# Designing a minibinder against a Nif11 domain-containing protein

The surface this binder covers, on a Nif11 domain-containing protein from Cyanophyceae, is a hydrophobic groove between helices, bordered by polar loops and charged side chains. The 91-residue starting design lays its helix 4 in the groove, with helices 1 and 3 along opposite rims.

Target: MAKQNAAQLLKAVKENQALKQRLKATENPEAFIKIAKESGYDFTQEELETEINKLSEEDLAAIINPGWGPRKHIHPR

Starting binder: MSLIRRIANQMIKALEENGMDEYELFREIRNILRKVRDGPESDYARFENELMAKRRDLRDFVNEYESDFLFSFFMFFLILLLFIKSHIAHQ

Folding the sequences together gives this model.
């Protein structure tokens, strides 16, 4: 079975509005894994840890802080 | 550095790079993240509770704005909580 890992999930959620909305509505971390599984990203917490642990510090920084354009403040001043 | 601490560190850096210290909510979250990054694992249950206390305010903030950074930050906030909770369970 092809397994979509945590990095693929993190990239895909920006393009999948339904998944994004479900993740934005959750209040607990266990729901994160459940929602991912329901969306076709079938992985365990241990697999998530393994995939994130493979990332270099540079790659981890880039996923947490995606720099796809000019930086701006979140609020207008 | 453990995975938990690595994630906390990169979240702190991301807040600084986006100038989020203008917002009290994010200054408070950053302070908790510094405790996770630098503090003893014996205090992780306390740090988890502090992070959990911020989850709704963070969710509400993220839902008010269209920002790739805020969404990614919120996802990692939840991932970090998941990892901390698991770490506590295995102590």
């Amino acid at each position: 079975m092809a397994k979509q890992n945590a990095a693929q999930l993190l990239k895909a959620v920006k393009e999948n509005q339904a998944l994004k909305q479900r993740l934005k509505a959750t209040e607990n971390p266990e729901a994160f894994i459940k929602i991912a599984k329901e969306s076709g990203y079938d992985f365990t917490q241990e697999e998530l840890e393994t995939e994130i642990n493979k990332l270099s510090e540079e790659d981890l920084a880039a996923i947490i802080n995606p720099g796809w354009g000019p930086r701006k403040h979140i609020h207008p001043r | 550095m453990s995975l938990i601490r690595r994630i906390a560190n990169q979240m702190i850096k991301a807040l600084e790079e986006n100038g989020m210290d203008e917002y009290e909510l994010f200054r408070e979250i950053r302070n908790i993240l510094r405790k996770v990054r630098d503090g003893p694992e014996s205090d992780y249950a306390r740090f988890e509770n502090e992070l959990m206390a911020k989850r709704r305010d963070l969710r509400d903030f993220v839902n008010e704005y269209e920002s790739d950074f805020l969404f990614s930050f919120f996802m990692f906030f939840l991932i970090l909580l998941l990892f901390i909770k698991s770490h506590i369970a295995h102590q």

Every structure and binding outcome here comes from computation, not experiment. Each variant is made from the best design so far and compared with it, and its mutations carry forward only where stated.

## The target loop leading into Pro29

A45E+L78N changes binder Ala45, which has no steady target contact in helix 3, and Leu78 in helix 4, which grazes target Thr26, Asn28 and Pro29. The pair yields a predicted tighter binder and carries forward. Asn78 rests against target Pro29 and Phe32, while Glu45 stays out of contact. Position 78 is thus the likelier cause, though the two are not separated.

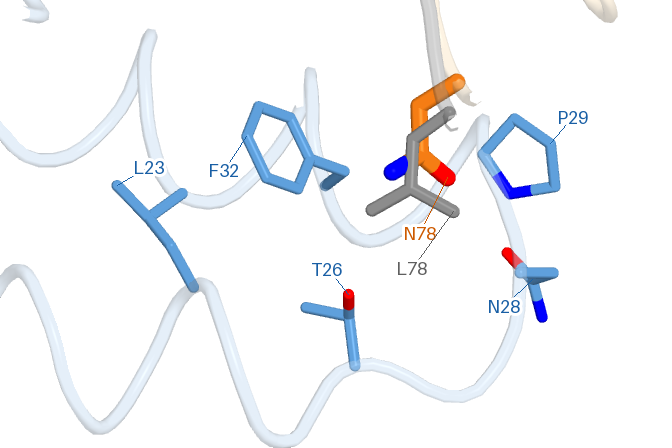
L78N beside target Pro29 and Phe32, with the old side chain gray, the new one orange and target residues blue. Dashes in these pictures mark polar contacts in a single prediction; the text follows the consensus of the predictions, so the two can differ.

In R55G+F74Q, binder Arg55 of helix 3 starts out hydrogen-bonded to target Thr26 and Asn28, and Phe74 of helix 4 lies against target Phe32. Scoring places the variant below the best design so far. Gly55 only brushes target Glu27, and Gln74 bonds to the backbone of target Lys24 and Thr26. Those bonds apparently cannot repay the lost arginine and aromatic contacts.

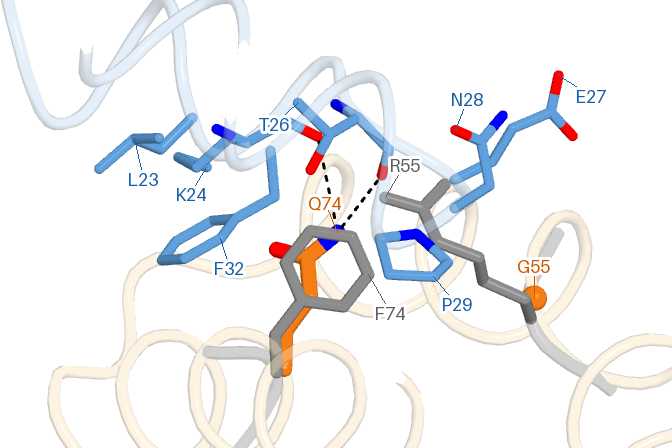
R55G+F74Q with target Lys24, Thr26, Asn28 and Phe32.

E17Q+R55G removes the same arginine and neutralizes binder Glu17, a helix 1 residue hydrogen-bonded to target Asn65. The complex is predicted to form less readily. Gln17 keeps that bond and adds a backbone bond to target Arg71, whereas Gly55 loses hold of the loop, making glycine the likelier culprit.

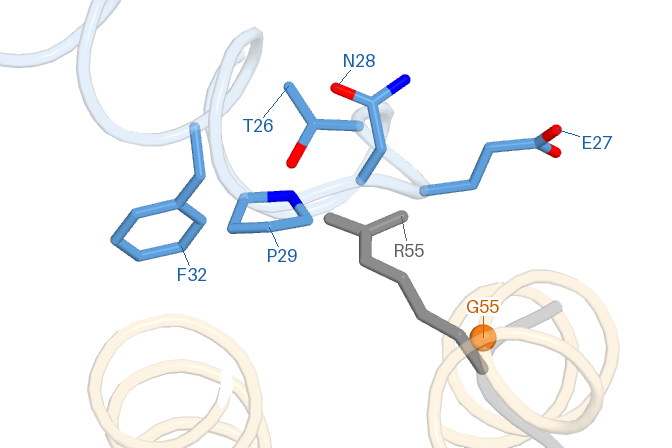
R55G beside target Thr26, Glu27 and Asn28.

Consider F74Q+S86A, which replaces the binder ring on target Phe32 and the helix 4 hydroxyl bonded to target Gln45. Predicted affinity is lowered. Gln74 bonds to the backbone of target Thr26, and Ala86 hardly reaches Gln45. Either the lost packing or the lost hydrogen bond could be responsible.

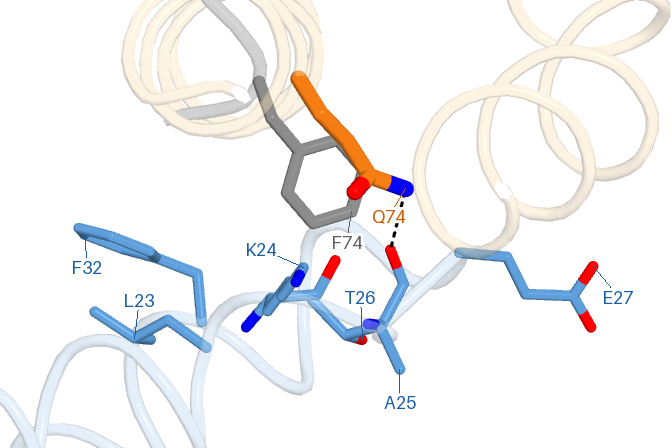
F74Q among target Lys24, Thr26 and Phe32.

## The groove and its lysine edge

F71I+L82N alters two helix 4 residues: Phe71, nested among target Leu10, Val13, Lys20, Leu23, Lys24 and Phe32, and Leu82, against target Pro29, Glu30 and Ile33. The result is a looser binder in the model. Ile71 reaches only Lys20, and Asn82 bonds to the Pro29 backbone but leaves Glu30 and Ile33. Both probably bury less hydrophobic surface.

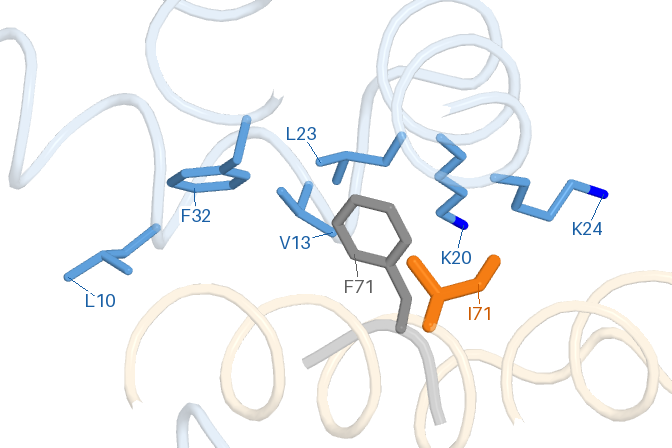
F71I with target Val13, Lys20, Leu23 and Phe32.

E22L+N63F changes binder Glu22, a loop residue grazing target Pro76, and Asn63 of helix 3, which bonds to the backbone of target Lys24. The calculation ranks it below the best design so far. Leu22 has no steady contact, and Phe63 lies on target Lys20, Leu23 and Lys24. The added packing may be a poor trade for the hydrogen bond.

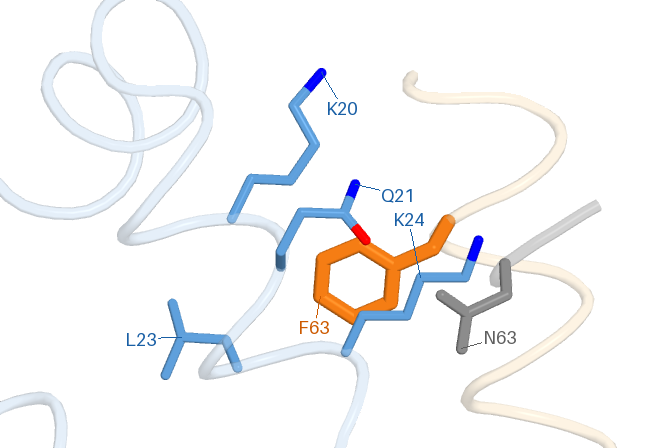
N63F near target Lys20, Leu23 and Lys24.

Binder Val62 in helix 3 touches target Lys24, and Glu66 in the following loop forms a salt bridge with target Lys20. With V62Y+E66Q, the complex is expected to form far less readily. Tyr62 gains no new partner, and neutral Gln66 gives up the bridge. Lost charge pairing and awkward bulk may both contribute.

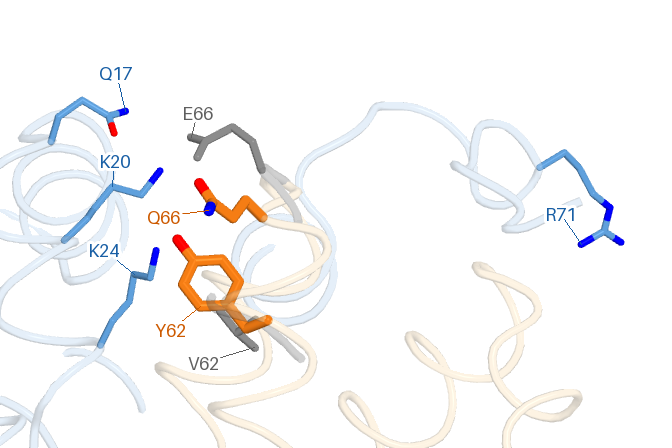
V62Y+E66Q beside target Lys20 and Lys24.

Take D68H+S72W, early in helix 4. Binder Asp68 pairs with target Lys14, while Ser72 touches target Leu10 and Pro66 and bonds to the backbone of Ile63 and Ile64. Predicted affinity falls sharply. His68 only grazes Lys14, and Trp72 meets Leu10 and Ile63 without the hydrogen bonds. The indole may be too large, although the lost salt bridge could matter as much.

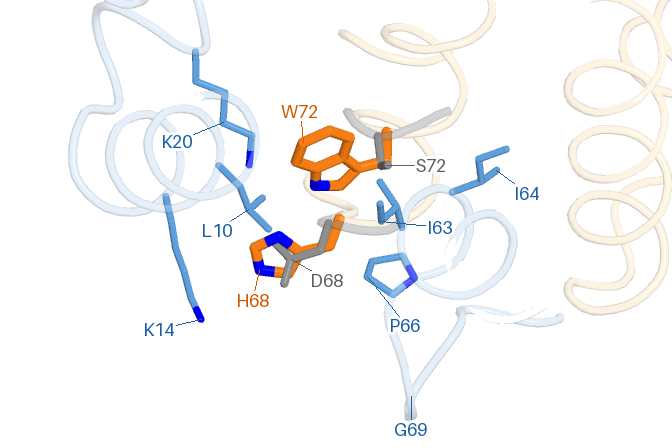
D68H+S72W with target Leu10, Lys14, Ile63 and Ile64.

## The rims at target Pro29, Gln45 and Asn65

R55G+S86A removes the binder side chains that hydrogen-bond to target Thr26, Asn28 and Gln45. It gives a predicted looser binder. Gly55 makes no lasting contact, and Ala86 touches Gln45 without bonding. Every variant containing R55G loses ground, which suggests that the arginine matters or that glycine unsettles helix 3, but R55G is never tested alone.

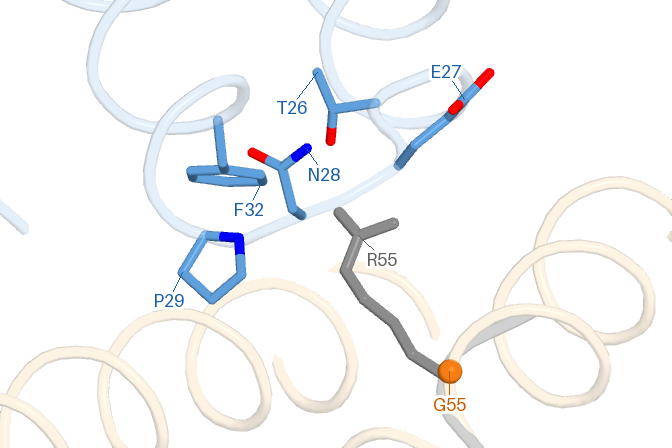
R55G with target Thr26, Asn28 and Pro29.

N78D+H87E puts acids in helix 4 at Asn78, which touches target Pro29 and Phe32, and His87, which has no steady partner. Scoring places it above the best design so far, and both mutations carry forward. Asp78 keeps only Pro29, and Glu87 remains out of contact, so their contacts do not explain the gain. One possibility is that Asp78 suits the start of the target helix at Pro29, since helix N-termini favor negative charge.

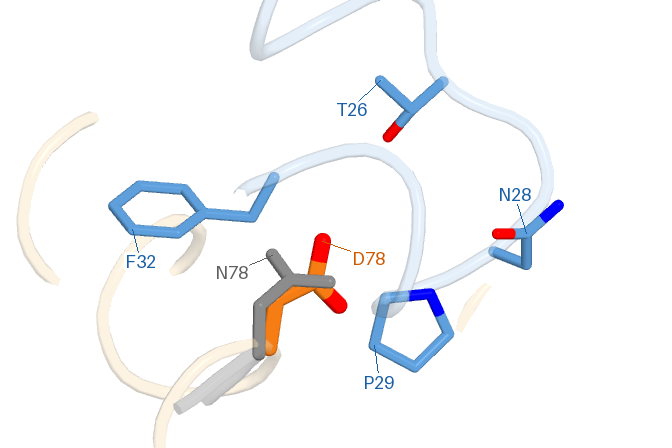
N78D beside target Asn28, Pro29 and Phe32.

E17Q+F74Q changes binder Glu17, bonded to target Asn65, and Phe74, which now lies on target Lys24. The modelled complex forms less readily. Gln17 preserves its bond, while Gln74 swaps the packing for a bond to the backbone of target Leu23. As in the other F74Q variants, polar contacts seem a poor substitute for the ring, though a second mutation always clouds the comparison.

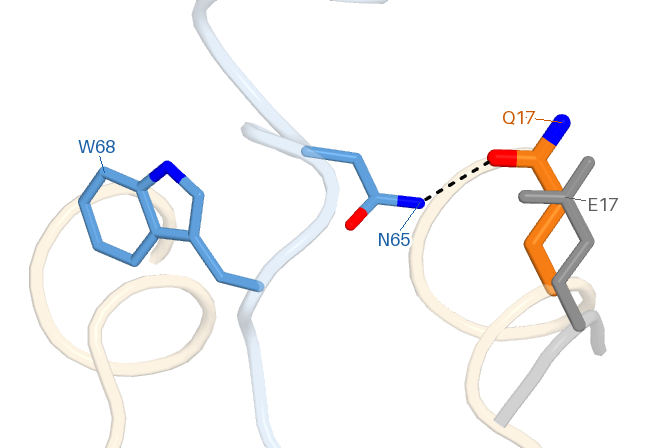
E17Q near target Asn65 and Trp68.

## Helix 4 between target Ile63 and Phe32

Consider S72M, at the binder serine that bonds to the backbone of target Ile63 and touches Ile64 and Pro66. Predicted affinity is raised, and the mutation carries forward. Met72 contacts those same residues and extends to target Val13. A flexible hydrophobic chain plausibly fills space that serine leaves empty and that rigid tryptophan may fit poorly. The serine hydrogen bond appears dispensable.

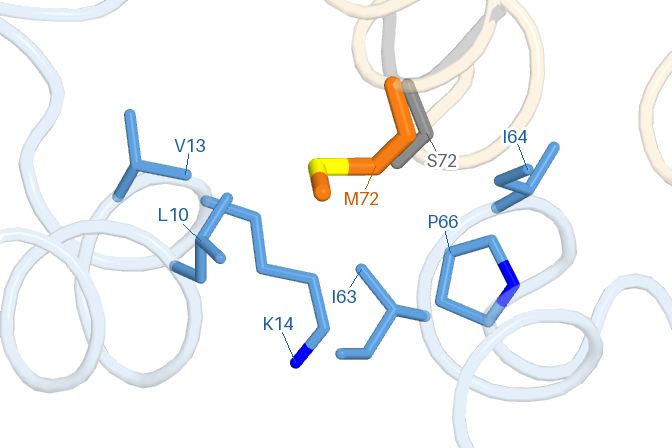
S72M among target Val13, Ile63, Ile64 and Pro66.

D78N turns binder Asp78, resting on target Pro29, back into an amide. This yields a much looser predicted binder. Asn78 keeps Pro29 and regains target Phe32, so touching more of the target is not enough. The two side chains are nearly the same size, which points to charge, perhaps acting on the target helix N-terminus or on binder Arg55 at the same loop.

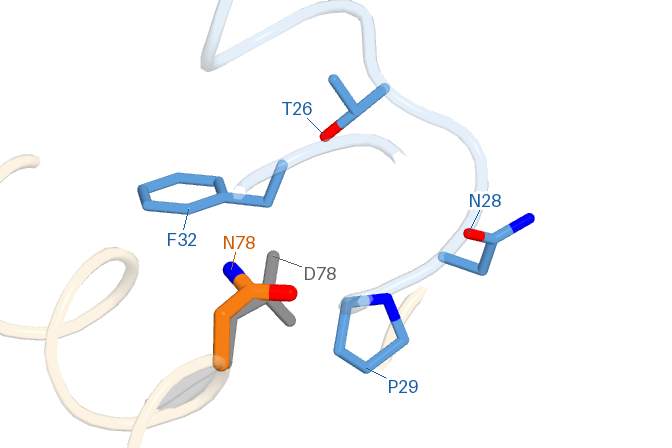
D78N with target Thr26, Asn28, Pro29 and Phe32.

## Helix 1 and the target's C-terminal tail

R6Y+Y23H replaces binder Arg6 in helix 1, which forms a salt bridge with target Glu57 and bonds to Asn53 and Leu55, and binder Tyr23, a loop residue grazing target Ile74. It is computed to fall below the best design so far. Tyr6 bonds to the target backbone from Leu55 to Glu57, and His23 has no steady contact. Loss of the salt bridge is a plausible cause.

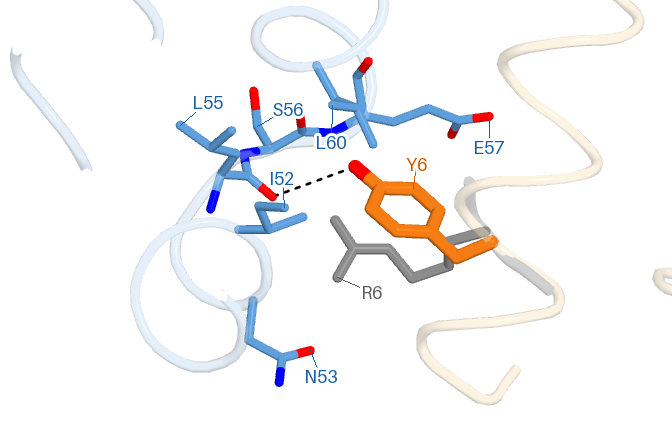
R6Y beside target Asn53, Leu55, Glu57 and Leu60.

Binder Glu66 now leans on target Arg77 instead of pairing with Lys20. With E66P, the complex is predicted to form about as readily, and the mutation is not kept. Pro66 only skims target Lys24, and neighboring binder Tyr65 loses target Ile74 and His75. These tail contacts seem to contribute little in this design.

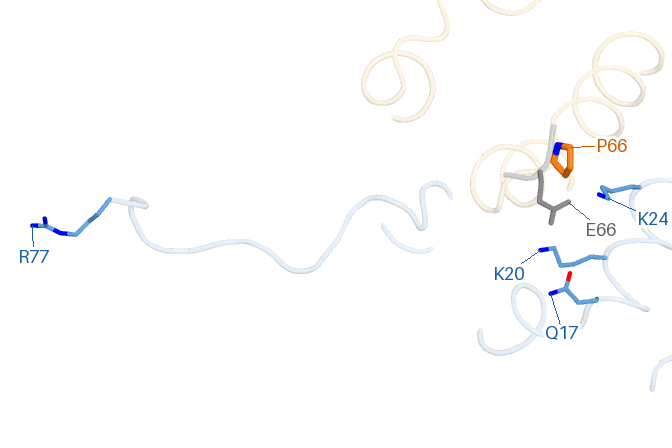
E66P near target Lys20, Lys24 and Arg77.

L3A+L70A shortens binder Leu3 in helix 1, on target Glu49, Ile52 and Asn53, and Leu70 in helix 4, on target Ile74. Predicted affinity is essentially unchanged, and both leucines stay. The alanines make little or no contact, but binder Arg6 and Ile7 now reach target Ile52, which may compensate.

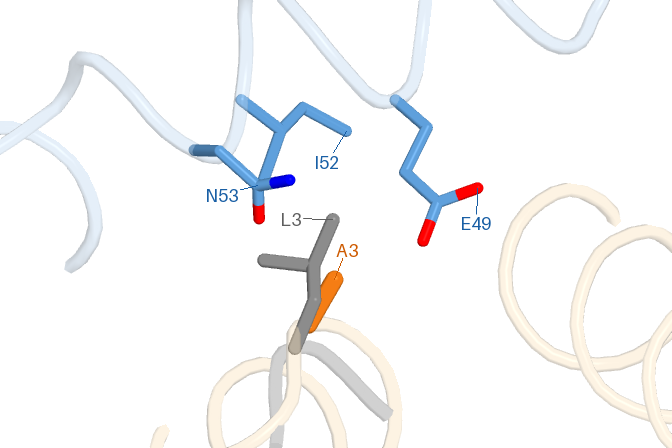
L3A with target Glu49, Ile52 and Asn53.

## The pocket at target Leu10 and Leu60

F76S+S86L changes binder Phe76, seated among target Leu10, Leu60, Ile63 and Ile64, and Ser86, now only lightly touching target Gln45. These helix 4 mutations give a far looser binder in the prediction. Ser76 retains only Ile64, while Leu86 meets target Gln45 and Glu46. Extra rim contact probably cannot offset a vacated hydrophobic pocket.

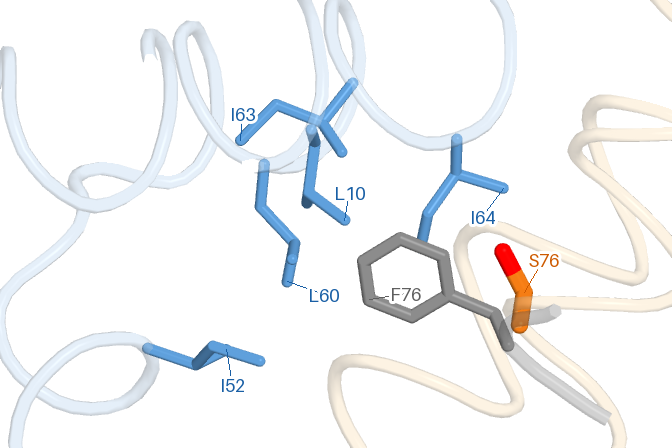
F76S among target Leu10, Leu60, Ile63 and Ile64.

F69I+F76D replaces the same ring together with binder Phe69, which lies on target Asn65 and Trp68. Scoring puts it far below the best design so far. Ile69 keeps only Trp68, and Asp76 only Ile64. A carboxylate among aliphatic side chains is likely costly, and the large loss in both Phe76 variants implicates that ring, though neither isolates it.

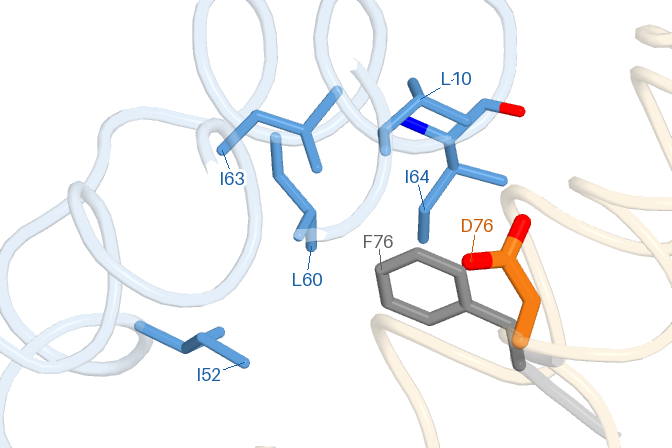
F76D with target Leu10, Ile52, Leu60 and Ile64.

## The whole interface

The best design overall comes from the S72M variant and carries A45E+S72M+L78D+H87E relative to the start. It is predicted to bind far better than the starting design, and its interface is modelled with confidence.

Final binder: MSLIRRIANQMIKALEENGMDEYELFREIRNILRKVRDGPESDYERFENELMAKRRDLRDFVNEYESDFLFMFFMFFDILLLFIKSEIAHQ

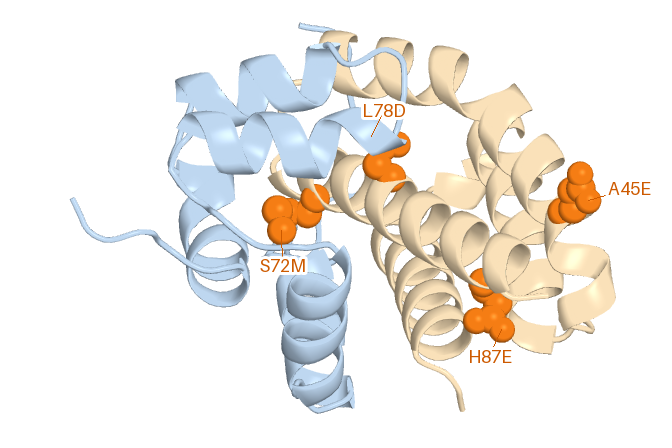
The final complex, with the target pale blue, the binder pale orange and the side chains that differ from the start as orange spheres.

The predictions favor a hydrophobic face on binder helix 4 with a well-placed acid at its edge. Single mutations give the clearest evidence: methionine over serine at position 72, between target Val13 and Ile63, and aspartate over asparagine at position 78, beside target Pro29. Paired mutations suggest keeping aromatic rings at binder positions 76, 71 and 74, and leucine at 82.

On the rims, the predictions favor polar side chains with specific partners, again judging from pairs: binder Arg55 at the target Thr26 loop, Arg6 at target Glu57, Asn63 at the target Lys24 backbone, and Asp68 near target Lys14 and Lys20. Binder positions 3, 66 and 70 tolerate the substitutions tried in the final design. The changes to avoid are those that shrink the groove-facing hydrophobic residues or make them polar, neutralize Asp78 or remove the rim arginines, and possibly those that put large rings at positions 62 and 72.